The target is a bacterial four helix bundle protein.

Target sequence: MTNPDKPFNLELRTLQFSKNTINLCKKLIRDRINFKLIEQLISAATSVGANYREANEALSKKDFLYRMKITRKECKESSYWFELIEEANPANKQEINPLLTESQELRNIFTAIIEKTK

Starting binder sequence: KEKLKKLLKEKLEGLKKFVSPEVFDKIAKRVDEFIKNDGVGSVESLEKLFEEIKEILNNSSSSSSSSSSTSILLYAPLEWAKWQMKQAIRKQ

This is the structural model for those sequences.
């Protein structure tokens, strides 16, 4: 019995994080507040996986570290937008909280990678 | 090629303190098989090896009662080791 939501494969885990965030946003009420929050959240959350993939292609330690720091920044930003989305959408709290938690866990993982790489 | 094999074994050794002896033995056997088949010369085969290592870890965490906090500590050495090995291959 594996834990399919938290694989050691970060390519898969960051992809799943993006997919889950997209699916959450499709469930949210379509108003002007949510439109702005969703735009910010989607940008940050999908950038986590994108920057992680760029880090894996880095050709120098400096580039690898730089990309991992951007990846962590996007995790922190995603957490912020999840908190605001939760405030704006209390009816969806059950669905938002697991993704907020995942963004924090991903931030911690990338922090550990950054500290190992220094 | 011998430098790459040595480097891979050194990076593998860094995982030993984060996993059980049984899990480490499984990983070590797979890495030995990978080296024996001359896989260290290719970034593509190296990435496949690290995917297989991650699968061993995923399967053993479900058969182990150990917490996910131990699992979280493994991401850093795995990702760093993989990147370092890729750079070593590219410099050949």
């Amino acid at each position: 019995m594996t834990n399919p939501d938290k694989p050691f494969n970060l390519e898969l885990r960051t992809l799943q994080f993006s997919k889950n965030t997209i699916n959450l946003c499709k469930k949210l009420i379509r108003d002007r507040i949510n439109f702005k929050l969703i735009e910010q959240l989607i940008s940050a959350a999908t950038s986590v996986g994108a920057n992680y993939r760029e880090a894996n292609e880095a050709l120098s330690k400096k580039d690898f570290l730089y990309r991992m720091k951007i990846t962590r920044k996007e995790c922190k930003e995603s957490s912020y937008w999840f908190e605001l989305i939760e405030e704006a959408n209390p009816a969806n709290k059950q669905e938002i909280n697991p993704l907020l938690t995942e963004s924090q866990e991903l931030r911690n993982i990338f922090t550990a990678i950054i500290e190992k790489t220094k | 090629k011998e430098k790459l094999k040595k480097l891979l074994k050194e990076k593998l050794e860094g995982l030993k303190k984060f996993v059980s002896p049984e899990v480490f033995d499984k990983i070590a056997k797979r890495v030995d098989e990978f080296i024996k088949n001359d896989g260290v010369g290719s970034v593509e085969s190296l990435e496949k090896l690290f995917e297989e290592i991650k699968e061993i870890l995923n399967n053993s965490s479900s058969s182990s009662s150990s917490s996910s906090s131990t699992s979280i500590l493994l991401y850093a050495p795995l990702e760093w080791a993989k990147w370092q090995m890729k750079q070593a291959i590219r410099k050949q």

All structures and binding effects described here are inferred by computation, and none has been measured.

## Round 1

Q: Does the binder edit N58M/Y75D/R90N strengthen, weaken or preserve binding?

A: It weakens it greatly, by this estimate. In the starting binder, N58 hydrogen-bonds to the backbone of target F8, Y75 lies against target F8, L10 and I109, and R90 forms a salt bridge with target E57. The variant cannot be placed reliably. A charged aspartate plausibly suits that greasy patch poorly, but no single swap can be blamed.

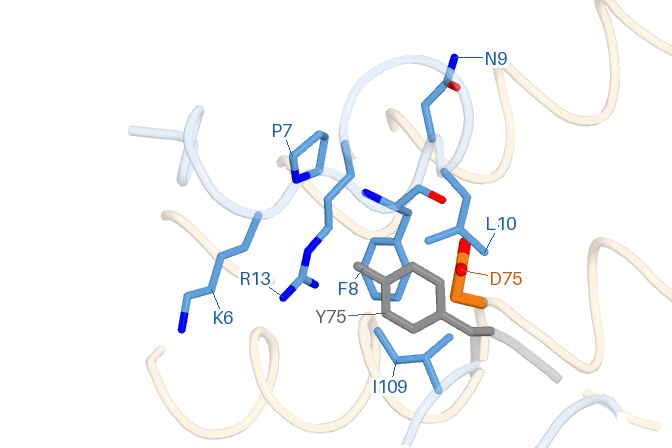
Y75D overlaid on the earlier pose near target F8, L10, R13 and I109, with the old side chain gray, the new one orange and target residues blue. Each close-up shows one of several predicted models, with close polar atoms joined by dashes; some don't hold up in repeat predictions, and the text doesn't count them.

## Round 2

Q: Is the W83R variant worth pursuing for binding?

A: No, it is predicted to bind far worse. Binder W83 rests against target A58, S60, K61 and F64 and hydrogen-bonds to the A58 backbone. With arginine, no dependable complex emerges. A flexible, charged chain probably cannot replace the flat ring, especially beside a lysine.

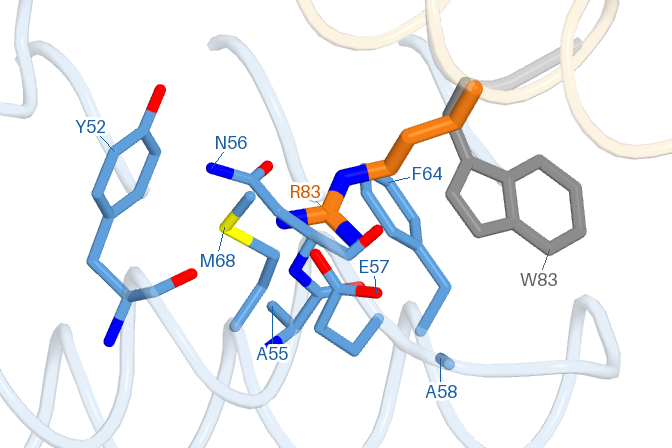
W83R overlaid on the earlier pose, near target N56, A58 and F64.

## Round 3

Q: Is K54F worth synthesizing if my goal is tighter binding?

A: Yes, it is predicted to bind better, and it becomes the running best. Position 54, on binder helix 3, touches target F8 and N9 both before and after. Phenylalanine likely gives the F8 ring a better nonpolar partner than lysine does.

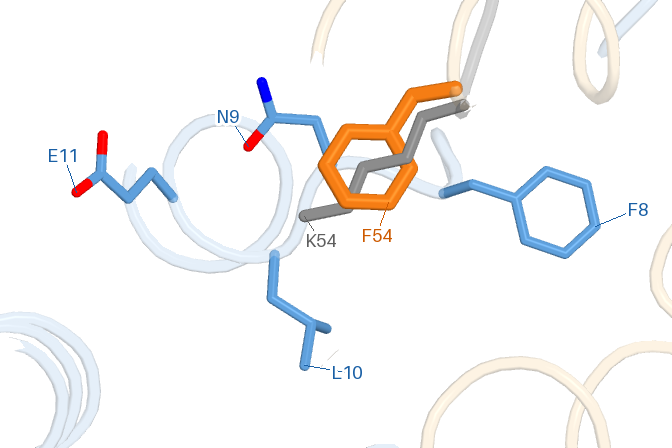
K54F beside target F8 and N9.

## Round 4

Q: What is your best estimate of how W83N affects binding?

A: Predicted binding falls sharply. The binder's tryptophan spans the target from N56 to F64, whereas the asparagine variant finds no convincing fit. Asparagine can donate a hydrogen bond but is probably too small to cover this surface.

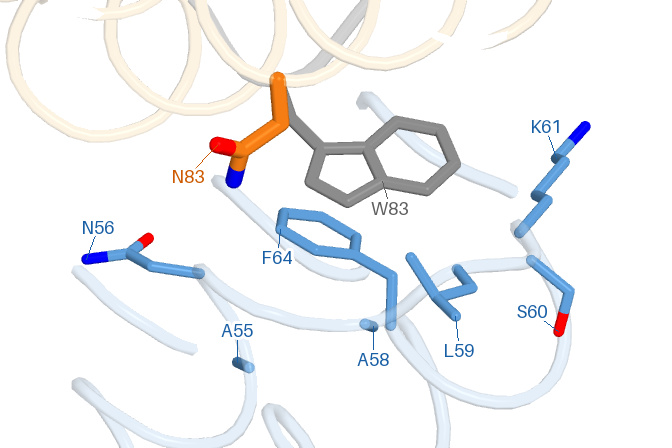
W83N overlaid on the earlier pose, near target A58, K61 and F64.

## Round 5

Q: Is A76M worth pursuing?

A: No, modelled binding is far worse. A76, on binder helix 4, nestles against target A112, I113 and K116. Methionine keeps only K116, and contacts around target F8 shift too. The space seems too shallow for a longer side chain.

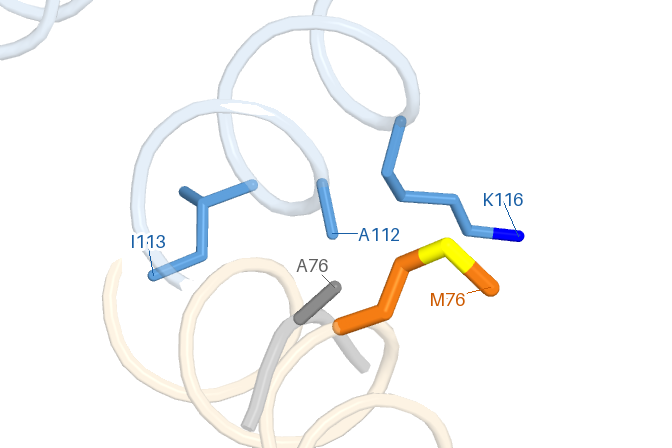
A76M facing target A112, I113 and K116.

## Round 6

Q: Should I synthesize S62L/A76Y/E79R for tighter binding?

A: No, it is expected to bind far worse. In the running best, binder loop residue S62 grazes target M1, A76 sits close against a target helix, and E79 touches target L10 and I113 while hydrogen-bonding to target Y52. The variant's placement is uncertain. Crowding at 76 and charge reversal at 79 are both plausible causes.

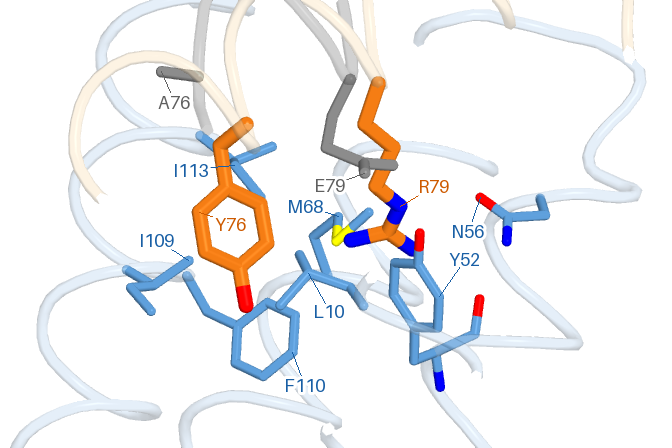
A76Y/E79R overlaid on the earlier pose, near target L10, Y52 and I113.

## Round 7

Q: Does E51P strengthen, weaken or preserve binding?

A: It weakens it, by this estimate. Binder E51 only brushes target N9, and proline makes no lasting contact. Elsewhere, binder N58 gains packing against target F8 while binder S71 loses it. Proline lacks the backbone NH that a helix uses, so it may distort helix 3.

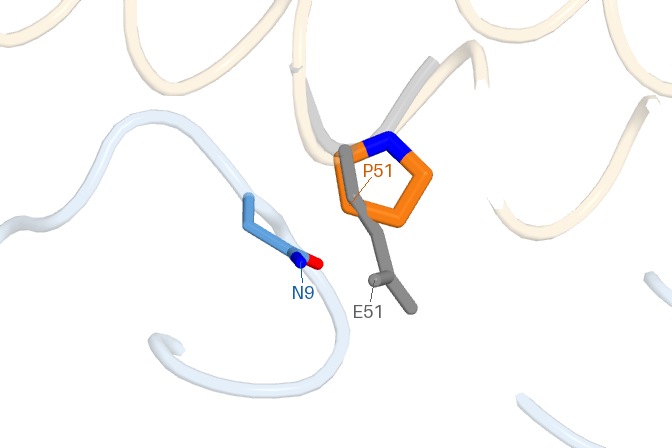
E51P near target N9.

## Round 8

Q: Is the W80Q variant worth pursuing for binding?

A: No, it is computed to bind worse. Binder W80 reaches across target K61, F64, K116 and T117. Glutamine retains only K116, adding a hydrogen bond to its backbone. That bond apparently cannot make up for a broad ring bridging two target helices.

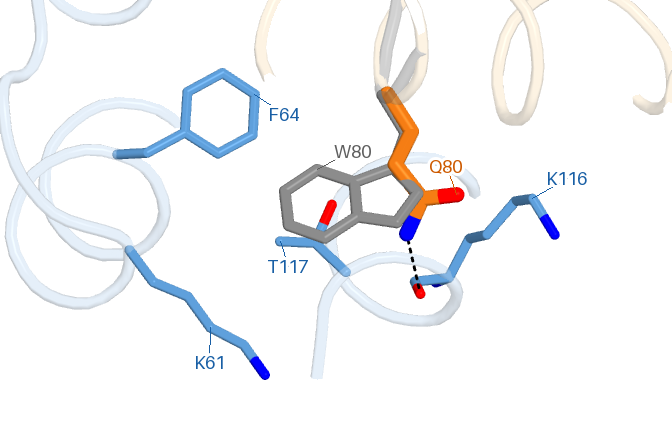
W80Q among target K61, F64, K116 and T117.

## Round 9

Q: Is S67G worth making for tighter binding?

A: Probably not, as predicted binding is about the same. Neither serine nor glycine at this spot on binder helix 4 holds a contact with the target, which may explain the indifference. The running best still carries only K54F.

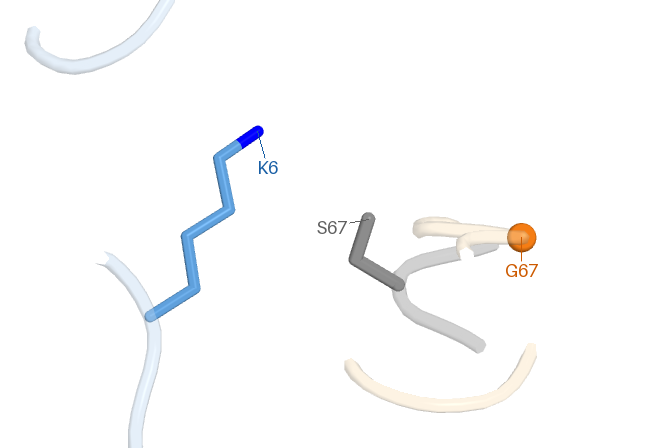
S67G with target K6.

## Round 10

Q: How would you expect S71M to affect binding?

A: It roughly preserves it, by this estimate, and is not kept. Both side chains touch target F8. Small gains elsewhere, including a hydrogen bond from binder Y75 to the target F8 backbone, bring no clear benefit.

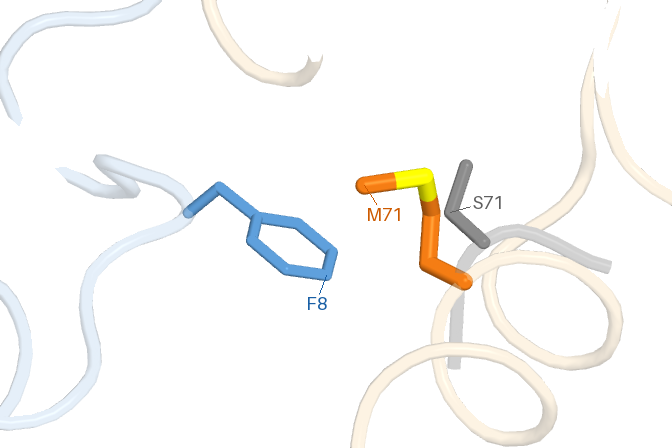
S71M beside target F8.

## Round 11

Q: Does W83S deserve a follow-up?

A: No, it binds far worse in the prediction. No trustworthy bound arrangement appears. Serine presumably leaves bare the surface around target K61 and F64 that the binder's tryptophan covers. Like arginine and asparagine, it lacks an aromatic ring.

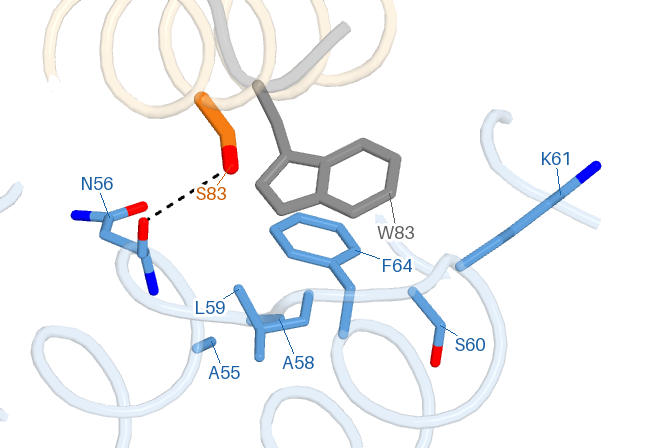
W83S near target A58, S60, K61 and F64.

## Round 12

Q: Is A76I worth synthesizing if I want tighter binding?

A: No, expected binding is much weaker. Alanine fits closely against target A112, I113 and K116, but the isoleucine variant has no well-defined position on the target. Together with A76M, this suggests that small size matters more here than added hydrophobic surface.

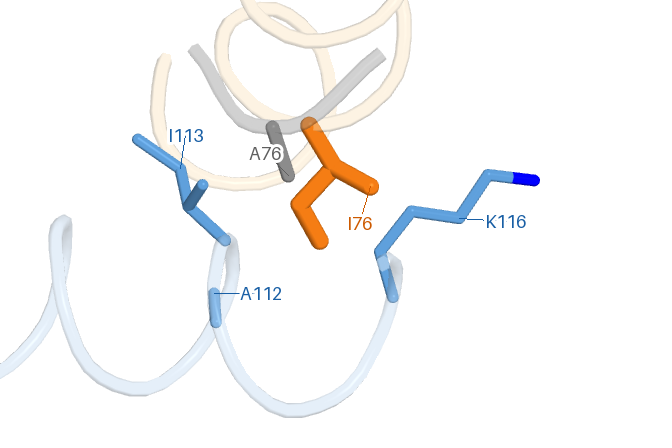
A76I facing target A112, I113 and K116.

## Round 13

Q: Does N58Q/S71T/K82R strengthen, weaken or preserve binding?

A: It strengthens it, by this estimate, and all three swaps join K54F in the running best. Binder Q58 keeps the hydrogen bond to the target F8 backbone and also reaches target T2 and P7. Binder T71 touches F8, as serine does.

Binder K82 has no persistent contact in the K54F design, whereas R82 forms a salt bridge with target E11 and a hydrogen bond with target Y52. Nearby, binder I72 meets target N108, binder L78 meets target F8, and binder Y75 trades hydrogen bonds with target P7 and R13 for the F8 backbone. The longer reach of glutamine and arginine may help, but the credit cannot be divided.

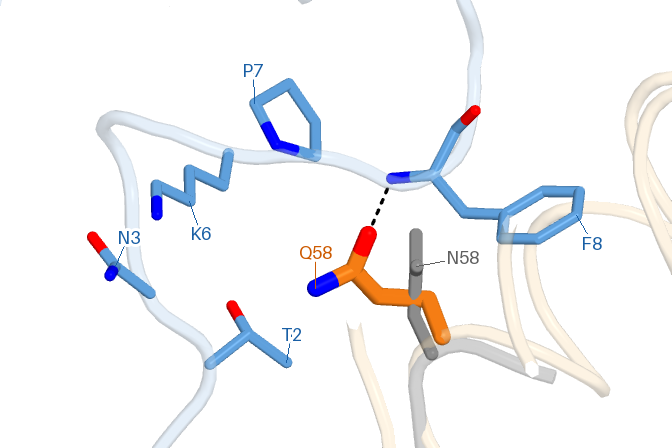
N58Q beside target T2, P7 and F8.

## Round 14

Q: Is T71I/E79Q/R82P worth pursuing?

A: No, it is predicted to bind far worse, with no credible docked structure. The swaps alter a neighbour of target F8 and replace binder E79 and R82, which both hydrogen-bond to target Y52. Proline also cannot pair with target E11 and may kink binder helix 4, though its effect is not isolated.

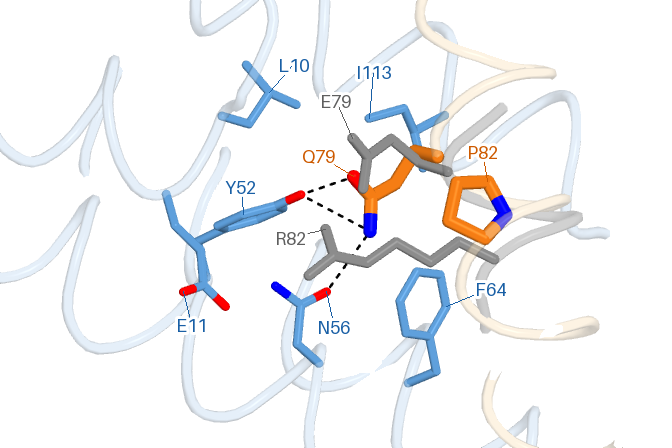
E79Q/R82P near target L10, E11, Y52 and I113.

## Round 15

Q: Should I make N59Q/Y75H/W83Y for tighter binding?

A: Probably not, since modelled binding hardly changes, and the running best stands. Binder Q59 loses a faint touch on target T2. Binder H75 still lies against target F8, L10 and I109, without the backbone hydrogen bond. Binder Y83 covers target S60, K61 and F64 and hydrogen-bonds to the S60 and K61 backbone, while binder R90 loses its salt bridge to target E57. Keeping rings at 75 and 83 likely preserves the essential packing.

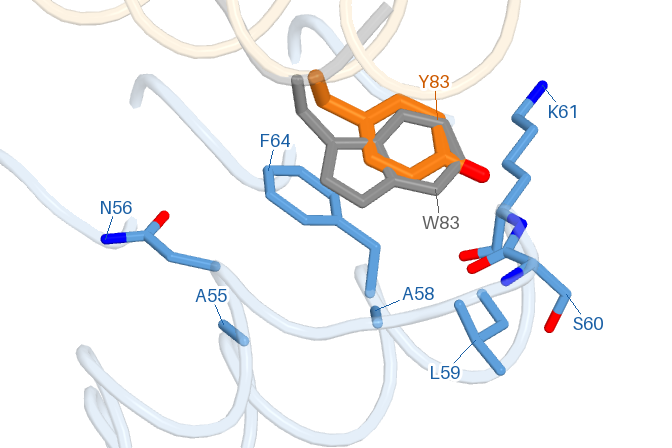
W83Y near target S60, K61 and F64.

## Round 16

Q: What is your best estimate for L57A?

A: Computed binding weakens greatly. L57, on binder helix 3, presses against target F8, which alanine does not reach. Binder F50 now meets F8, but binder F54 loses target N9 and binder Q58 loses target T2 and P7. Leucine seems to help seat this whole target loop.

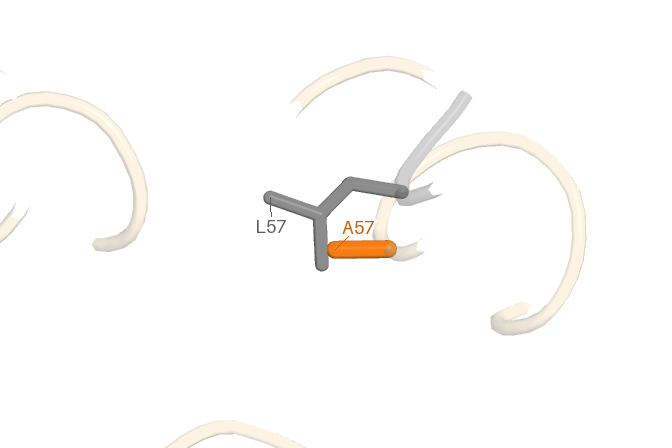
L57A with the old binder overlaid on the new pose and no target residue near enough to draw.

## Round 17

Q: Is P77I worth pursuing for binding?

A: No, it is expected to bind far worse. Both residues merely skim target K116, so local contacts do not explain the drop. Farther off, binder L57 loses target F8, and binder K11 approaches the like-charged target K116. Proline may help set the shape of binder helix 4.

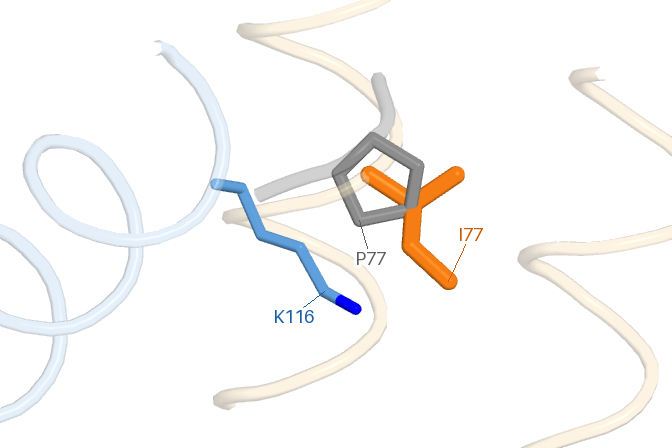
P77I near target K116.

## Round 18

Q: Is L74M worth synthesizing for tighter binding?

A: Probably not, as predicted binding looks unchanged, and the swap is not kept. Leucine and methionine both rest against target F8 from binder helix 4, and their similar size and greasiness likely make them interchangeable here.

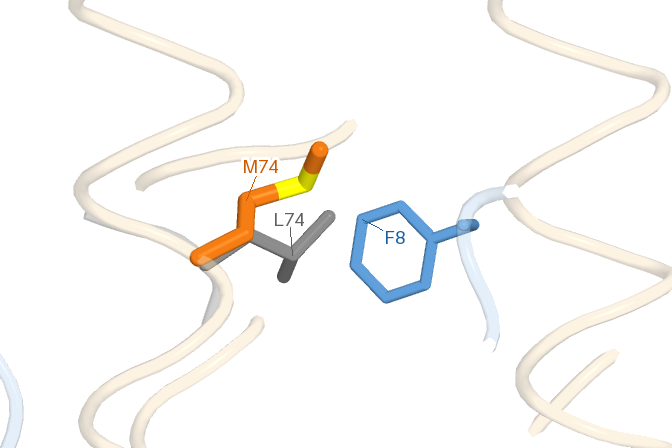
L74M beside target F8.

## The overall best and what the predictions favor

The best design is K54F/N58Q/S71T/K82R, from round 13, and it is predicted to bind far better than the start.

Final binder sequence: KEKLKKLLKEKLEGLKKFVSPEVFDKIAKRVDEFIKNDGVGSVESLEKLFEEIFEILQNSSSSSSSSSSTTILLYAPLEWARWQMKQAIRKQ

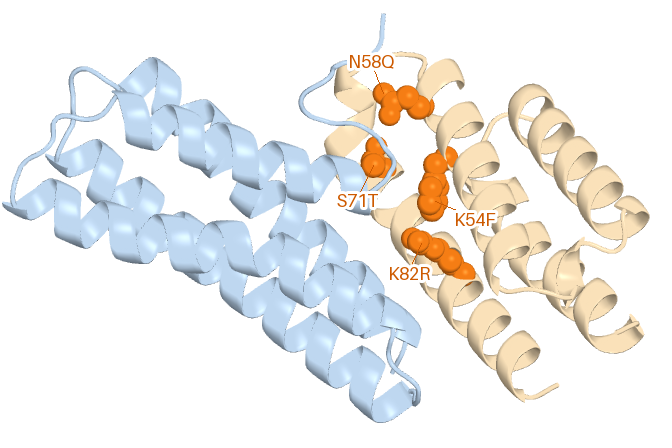
The final complex, with the target pale blue, the binder pale orange and K54F/N58Q/S71T/K82R as orange spheres.

The predictions favor a binder that surrounds target F8 with sizeable nonpolar or aromatic side chains, here F54, L57, L74, Y75 and L78. Along binder helix 4, they favor a small alanine at 76, a broad tryptophan at 80, and an aromatic ring at 83 that covers target F64 and hydrogen-bonds to nearby backbone.

The favored polar contacts join binder Q58 to the target F8 backbone, binder E79 to target Y52, and binder R82 to target E11 and Y52, although these positions change only in combined swaps. Binder positions 67, 71 and 74 tolerate some variation.

To keep predicted binding, avoid bulk at binder position 76, trimming L57, giving up the ring at 80 or 83, replacing P77 with isoleucine, and putting new prolines into the helices.